A binder for this site has to cover exposed hydrophobic side chains, spread over helix, strand and loop, while accommodating the acidic and basic groups that lie among them. The target was a DNA-binding response regulator from Cystobacterineae, possibly a single domain of it, and the binder was a helical minibinder of 94 residues.

Target sequence: MLPGTCVMMPSEPHPLRILLAEDDEEMRSLLTLTLVRAGFAVVALEDGYELADYVSLTRVCGGPLSPPDLILSDIQMPGRTGLEVLAQTQAAGLACPVILLSSFADEETREEARRLGVRAFLDKPVDLEVLRDTVREAAGAPGASLR

Starting binder: SFMARKILYLIVLFLLLEAVEDLDNLEKHIKTLEEQAEKAKDDPKMQKFLLDVLRKLKKAKTDEEILKILEEGIKEAKKLYKEFIEEHKRKKNQ

Here is the predicted structure of the unmutated complex.
Amino acid sequence: MLPGTCVMMPSEPHPLRILLAEDDEEMRSLLTLTLVRAGFAVVALEDGYELADYVSLTRVCGGPLSPPDLILSDIQMPGRTGLEVLAQTQAAGLACPVILLSSFADEETREEARRLGVRAFLDKPVDLEVLRDTVREAAGAPGASLR
Amino acid sequence: SFMARKILYLIVLFLLLEAVEDLDNLEKHIKTLEEQAEKAKDDPKMQKFLLDVLRKLKKAKTDEEILKILEEGIKEAKKLYKEFIEEHKRKKNQ
Repeated sequence: MLPGTCVMMPSEPHPLRILLAEDDEEMRSLLTLTLVRAGFAVVALEDGYELADYVSLTRVCGGPLSPPDLILSDIQMPGRTGLEVLAQTQAAGLACPVILLSSFADEETREEARRLGVRAFLDKPVDLEVLRDTVREAAGAPGASLR
Repeated sequence: SFMARKILYLIVLFLLLEAVEDLDNLEKHIKTLEEQAEKAKDDPKMQKFLLDVLRKLKKAKTDEEILKILEEGIKEAKKLYKEFIEEHKRKKNQ
């Protein structure tokens, strides 16, 4: 079936909302500023406990919060790791893409993220232009792409 | 309980952050915040905070005023959450 590409023009453009989890305050501030300057709304969280709590409070899970358009998370942080939160989003049926940041390219970790359907895996130190472009592409795409 | 109050503080913070990005649905956000104010009856600090924010939002006439109220509210909500967590840590360590 050839899809008729119907680009829905939103009647009210509004910033896509990024849920950011990063436990290092300076990195969290840098990433927040980068994404806000790129036109995103950013909810910046300090650890994996807060990230897991936010996901659990979305309407998909019966709570009062709107789902984010994208989750950007470090893997190693207090509480739940980024991999555990990725698994949580899959189990909850939350459709937003998840991008993970890591200081090392542990192949076992990369394999697990791929199995869980991570949208992108970025190595630290991250090129901020690459980060912005990766987030923009992931958050701008519908939750599912035709093959 | 600690978890129920922690969840209340987090919901309030996240709702204010959501409202800043979605002024077109401000009335819906106000209603949700009113629900949280009723749930906060056993936490006078949080309830007073919520009622003050709601009063200001209902009187605001421009988007600029609304954004300022929400931005100040987010700062105060973060402060209240940090104070709540720190107080819990002190009691647990006694």

Every structure and binding outcome here was computed, and nothing was measured.

At the start, the binder's first helix laid L10, I11, F14, L15 and L17 against the target, while binder K6 and E21 formed salt bridges with target D53 and R17, respectively. Each round was made from, and compared with, the best design up to that point, called the parent.

## Round 1: I11W

According to the model, I11W likely diminished binding. Binder I11, in helix 1, had rested against target L57 and P64, whereas the tryptophan variant could not be placed reliably. The indole may have been too bulky for that space.

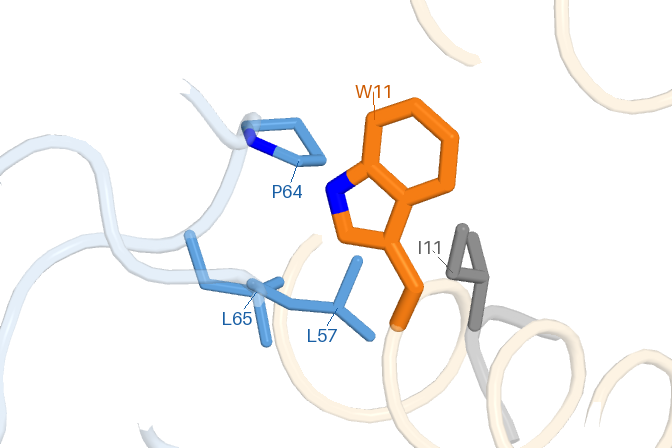
I11W beside target L57, P64 and L65, with the old side chain gray, the new one orange and target residues blue. Only one of the repeated predictions is pictured each time, with dashes for its possible hydrogen bonds; the text follows the consensus of the predictions, so the two can differ.

## Round 2: I11T/L13Y

Engineered into the parent, I11T/L13Y greatly tightened predicted binding. Binder T11 kept target P64 but gave up L57. Further along helix 1, Y13 lay against target E50 and hydrogen-bonded to it, where leucine had lacked a steady partner. Binder K78 also gained a salt bridge to E50. Polar pairing with this carboxylate plausibly helped, though neither replacement was made alone. Both were carried forward.

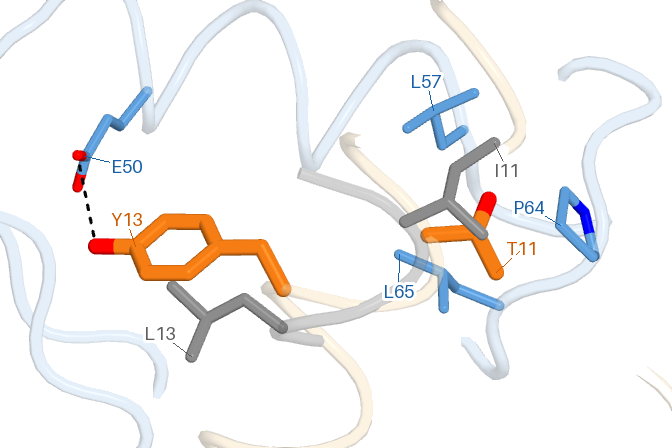
I11T/L13Y with target E50, L57, P64 and L65.

## Round 3: K78Y

K78Y registered as a predicted regression from the parent. In binder helix 4, the lysine had bridged to target E46 and E50, while tyrosine offered only a hydrogen bond to E46. The pose shifted and binder Y13 lost its bond to E50, suggesting that this acidic patch preferred a positive charge.

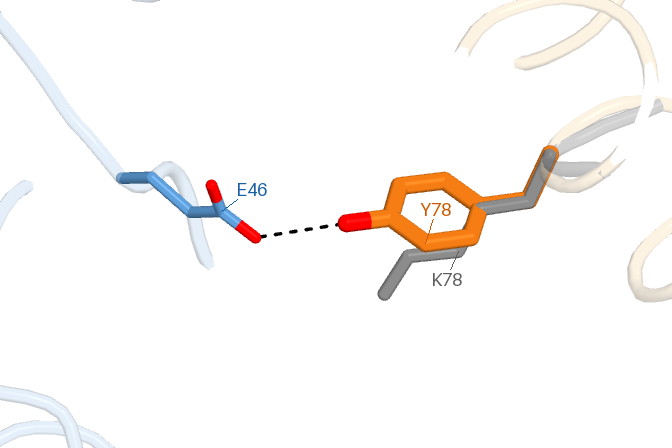
K78Y near target E46, with the old binder laid onto the new pose.

## Round 4: E21K

Predicted affinity for E21K was severely compromised. This binder loop residue exchanged contact with target V42 for A41, and binder E18 gained a salt bridge to target R17. A positive charge near R17 may have been unfavorable, but the contacts did not explain so large a loss.

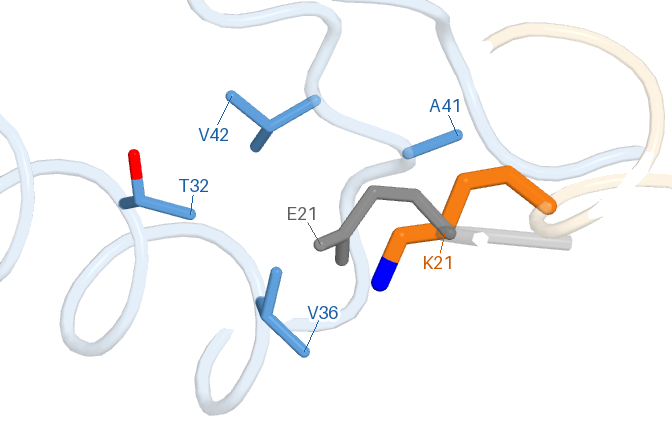
E21K with target T32, V36, A41 and V42.

## Round 5: L10F

The model indicated that L10F likely weakened binding. On binder helix 1, the ring added target E50 and Y54 to leucine's partners, D53 and L57. However, the pose shifted, and binder Y13 and F14 both lost E50. The larger side chain apparently gained contact at its neighbors' expense.

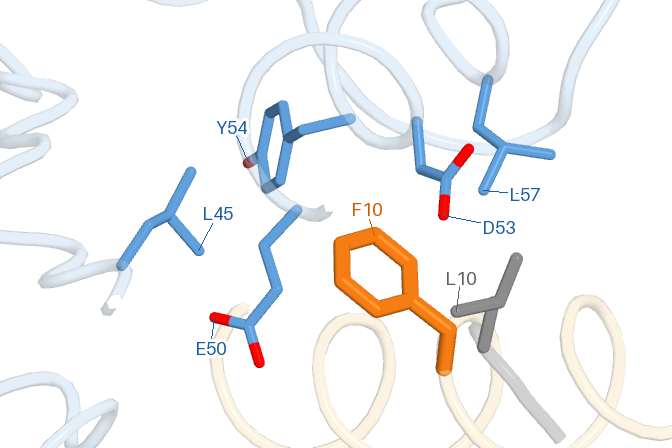
L10F with target L45, E50, D53, Y54 and L57.

## Round 6: F14R

Built into the parent, F14R sharply loosened modelled binding. Binder F14, in helix 1, had nestled among target L45, E50, D53, Y54, L57 and L65. Arginine yielded no dependable pose, probably because this largely hydrophobic pocket suited a ring better than a charge, despite the acids nearby.

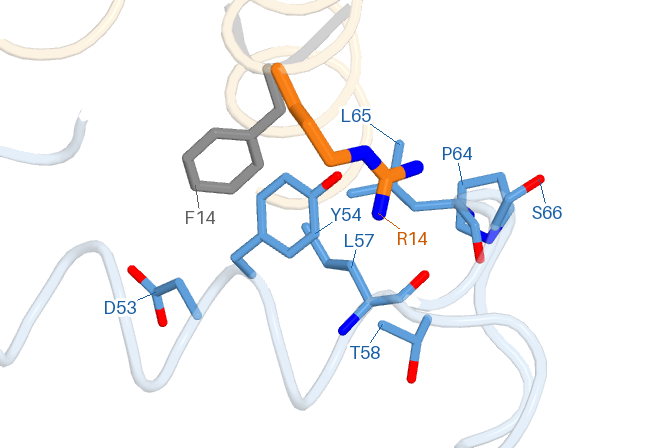
F14R laid onto the parent's pose, near target D53, Y54, L57 and L65.

## Round 7: L17I

L17I came out as a large predicted step back. Both isomers touched target V43 from binder helix 1, but the pose moved, taking binder I7 and L10 off target L57 and breaking the bond from binder Y13 to target E50. Branching next to the backbone may have changed how the helix sat.

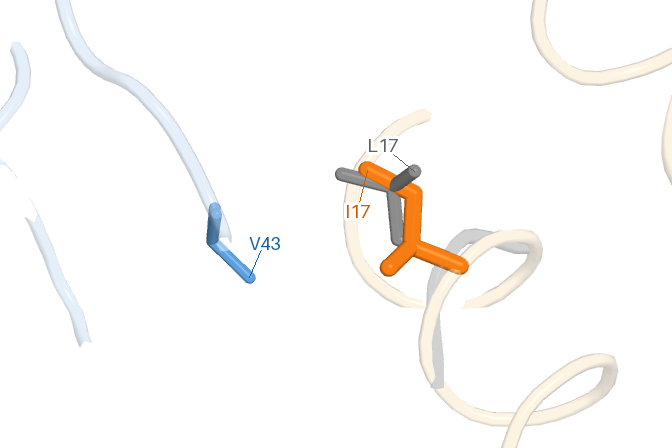
L17I beside target V43, with the old binder laid onto the new pose.

## Round 8: L17F/E27F

For L17F/E27F, computed affinity fell steeply. Binder L17 had leaned on target V43, while E27, in binder helix 2, had no consistent target contact. The variant's placement was uncertain. Crowding at V43 was a possible cause, but the two effects could not be separated.

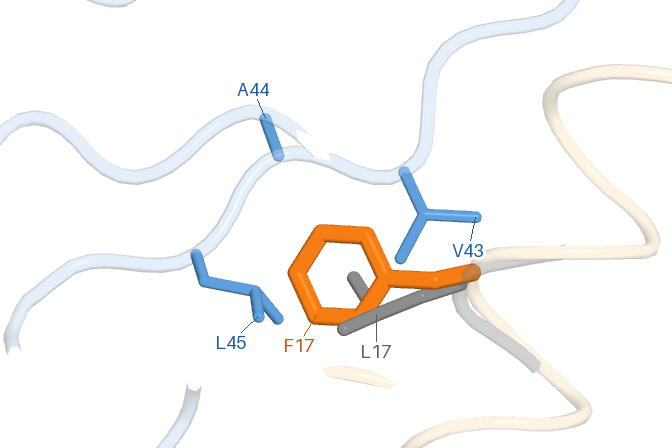
L17F laid onto the parent's pose, beside target V43, A44 and L45.

## Round 9: I7S

From what the model said, I7S likely enhanced binding. Isoleucine, early in binder helix 1, had pressed against target L57, which serine only grazed. The contacts did not account for the gain, although a smaller side chain may have let the helix settle more easily. S7 was carried forward.

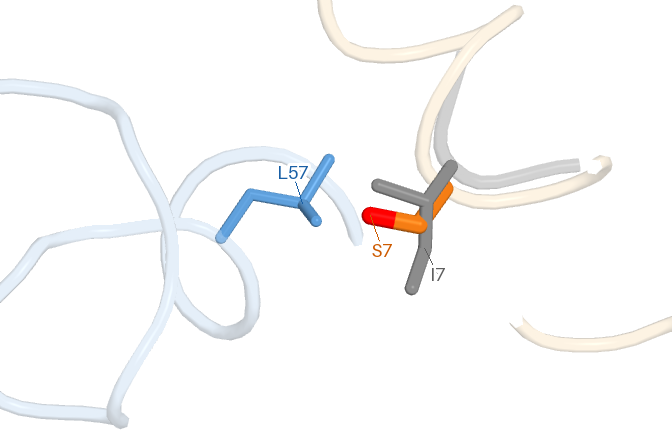
I7S beside target L57.

## Round 10: Y13N

Introduced into the parent, Y13N greatly loosened predicted binding. Asparagine found no lasting partner where tyrosine had engaged target E50. The pose shifted, and binder F14 and K78 lost E50 as well. Polarity alone seemed insufficient without tyrosine's reach and ring surface.

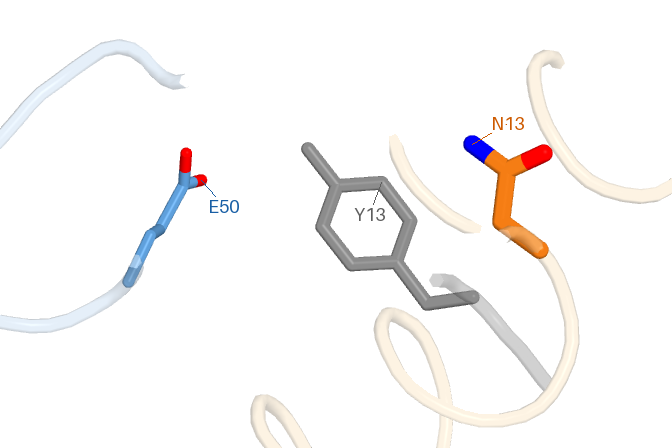
Y13N beside target E50.

## Round 11: F14A

F14A ranked as a major regression in the predictions. Of the ring's broad set of partners, alanine retained only target Y54 and L65, and the binder adopted a different pose. A methyl group was presumably too small to hold the helix in register.

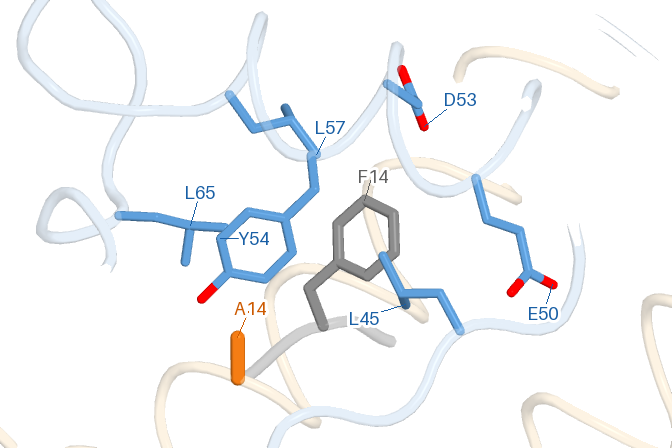
F14A with target L45, E50, D53, Y54, L57 and L65.

## Round 12: S7I/K78I

Expected affinity for S7I/K78I was badly compromised. Binder S7 had skimmed target L57 and K78 had paired with target E46 and E50, but the variant had no trustworthy placement. Because the round 2 design had docked with I7 and differed only at position 78, removal of the lysine was the likelier cause.

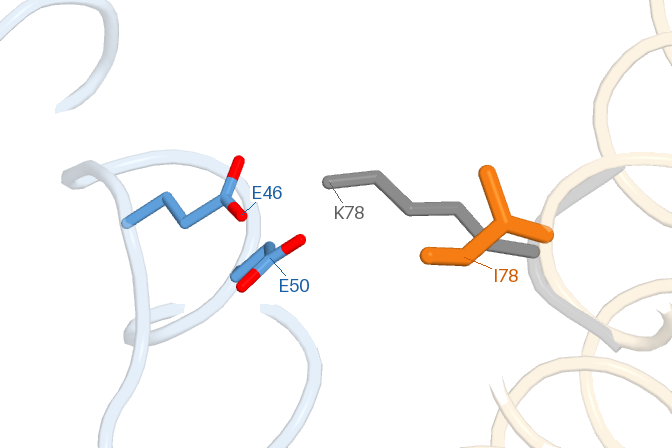
K78I laid onto the parent's pose, near target E46 and E50.

## Round 13: F14A/E18K

By the model's account, F14A/E18K likely diminished binding a great deal. Binder E18, in helix 1, had touched target V43, formed a salt bridge with R17 and hydrogen-bonded to Y54. F14A alone had already fared far worse than the parent. Adding the charge reversal left no credible pose, perhaps through repulsion from R17.

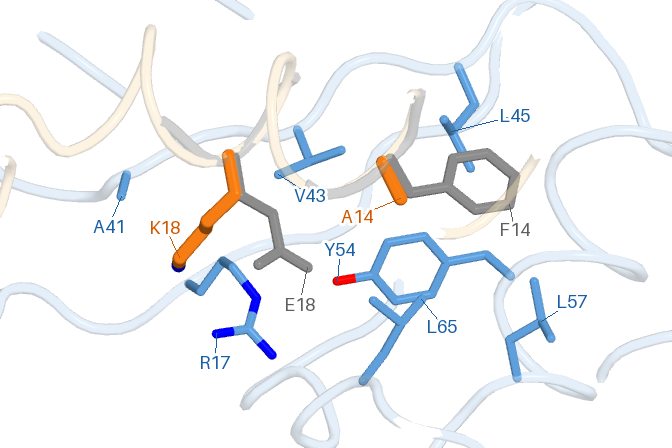
F14A/E18K laid onto the parent's pose, near target R17, V43, L45, Y54 and L65.

## Round 14: F14I/D22Q

Placed in the parent, F14I/D22Q made computed binding much looser. The binder docked differently, with I14 against target V43, Y54 and L65. In the binder loop, Q22 met target H14, whereas aspartate had brushed P15. Loss of the ring fitted the earlier results at position 14, but D22Q may have contributed.

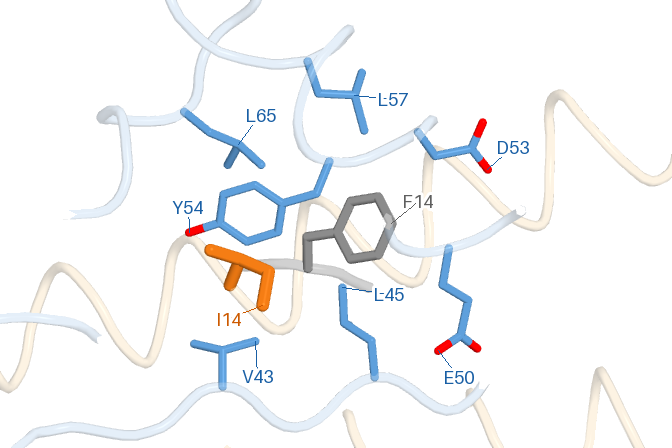
F14I with target V43, L45, Y54, L57 and L65.

## Round 15: E18L

E18L marked a predicted decline from the parent. Leucine touched target R17, Y54 and L65 but could not reproduce glutamate's salt bridge or hydrogen bond. The pose shifted and binder D22 paired with R17, which apparently did not compensate.

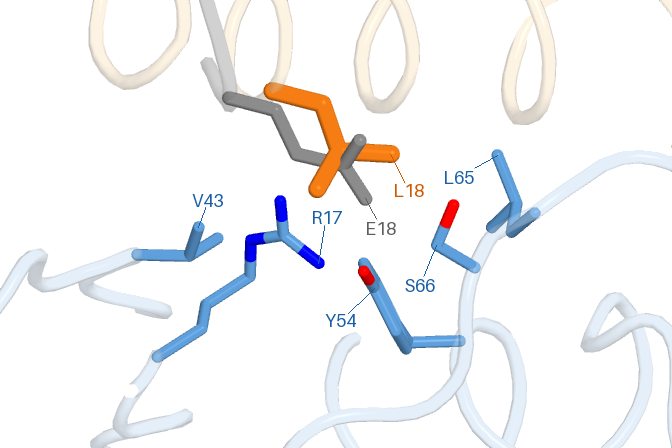
E18L with target R17, V43, Y54, L65 and S66.

## Round 16: L17V

Modelled affinity for L17V was far lower. Valine scarcely reached target V43, and as the pose shifted, binder L10 lost target L57 and binder Y13 lost target E50. Together with L17I, this suggested that both the length and the branching of leucine mattered.

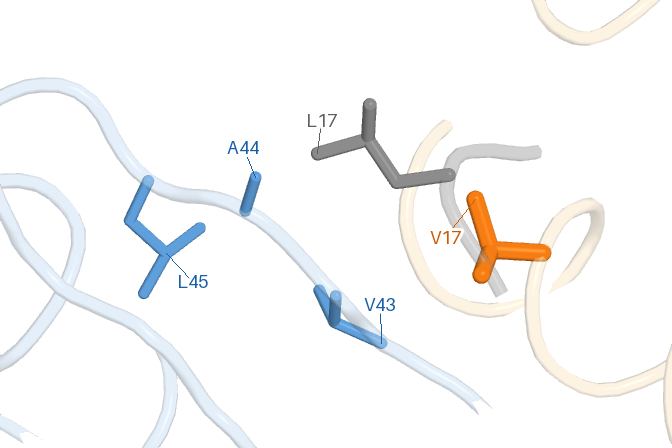
L17V beside target V43, A44 and L45.

## Round 17: E21T

Going by the model, E21T likely strengthened binding. Glutamate had lain against target V42, whereas threonine hydrogen-bonded to that residue's backbone and touched target V36. Binder D22 also gained contact with target A41. A short side chain bearing a hydroxyl and a methyl seemed well matched to strand backbone beside a hydrophobic surface. T21 was carried forward.

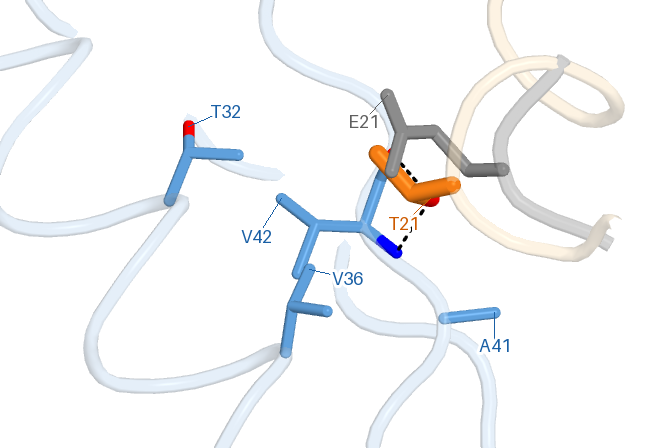
E21T with target T32, V36, A41 and V42.

## Round 18: F14K

Engineered into the parent, F14K drastically loosened predicted binding. With the ring gone from the pocket lined by target L45, Y54, L57 and L65, the binder could not be positioned with any certainty. As with arginine, lost packing and the cost of burying a charge were plausible reasons.

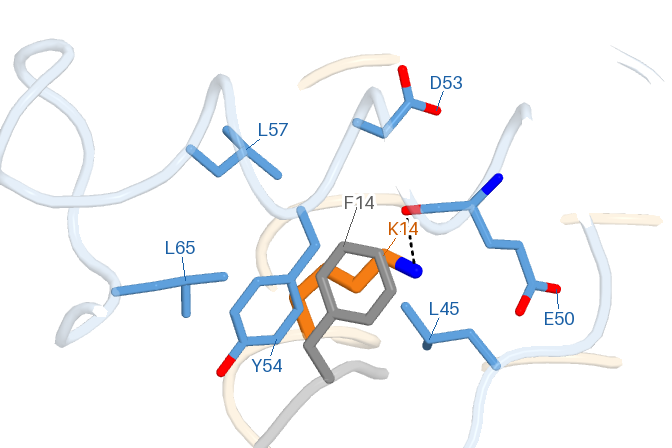
F14K with target L45, E50, D53, Y54, L57 and L65.

## The resulting design and the target's preferences

The best design came from round 17. It carried I7S/I11T/L13Y/E21T, ranked far above the start and had a confidently predicted interface.

Final binder: SFMARKSLYLTVYFLLLEAVTDLDNLEKHIKTLEEQAEKAKDDPKMQKFLLDVLRKLKKAKTDEEILKILEEGIKEAKKLYKEFIEEHKRKKNQ

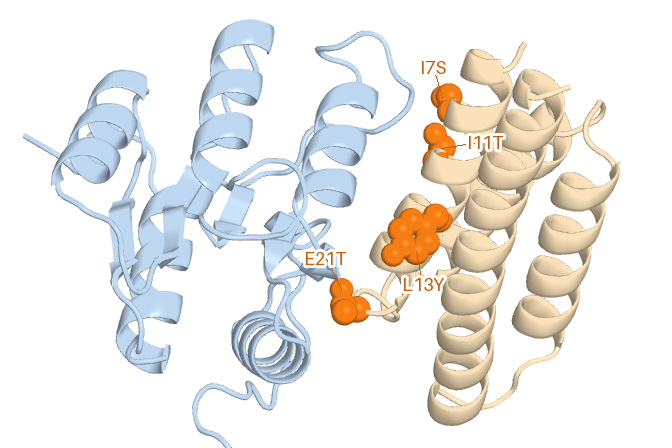
The whole final complex, with the target pale blue, the binder pale orange and side chains that differ from the start as orange spheres.

The predictions favored an interface centered on binder helix 1, with phenylalanine at position 14 in the pocket around target Y54 and leucine at 17 against target V43. Binder L10, T11 and L15 extended the packing toward target L57, P64 and L65, and serine was preferred to isoleucine at 7.

Around that center, they favored specific polar partners on the binder: tyrosine at 13 for target E50, lysine at 78 for target E46 and E50, glutamate at 18 for target R17 and Y54, and threonine at 21 for the target V42 backbone.

They disfavored small or charged residues at binder position 14, beta-branched ones at 17, phenylalanine at 10, tryptophan at 11, a short amide at 13, lysine at 21, and loss of the charge at 18 or 78. New contacts did not improve predicted binding when they came with a shift that broke the hydrogen bond between binder Y13 and target E50.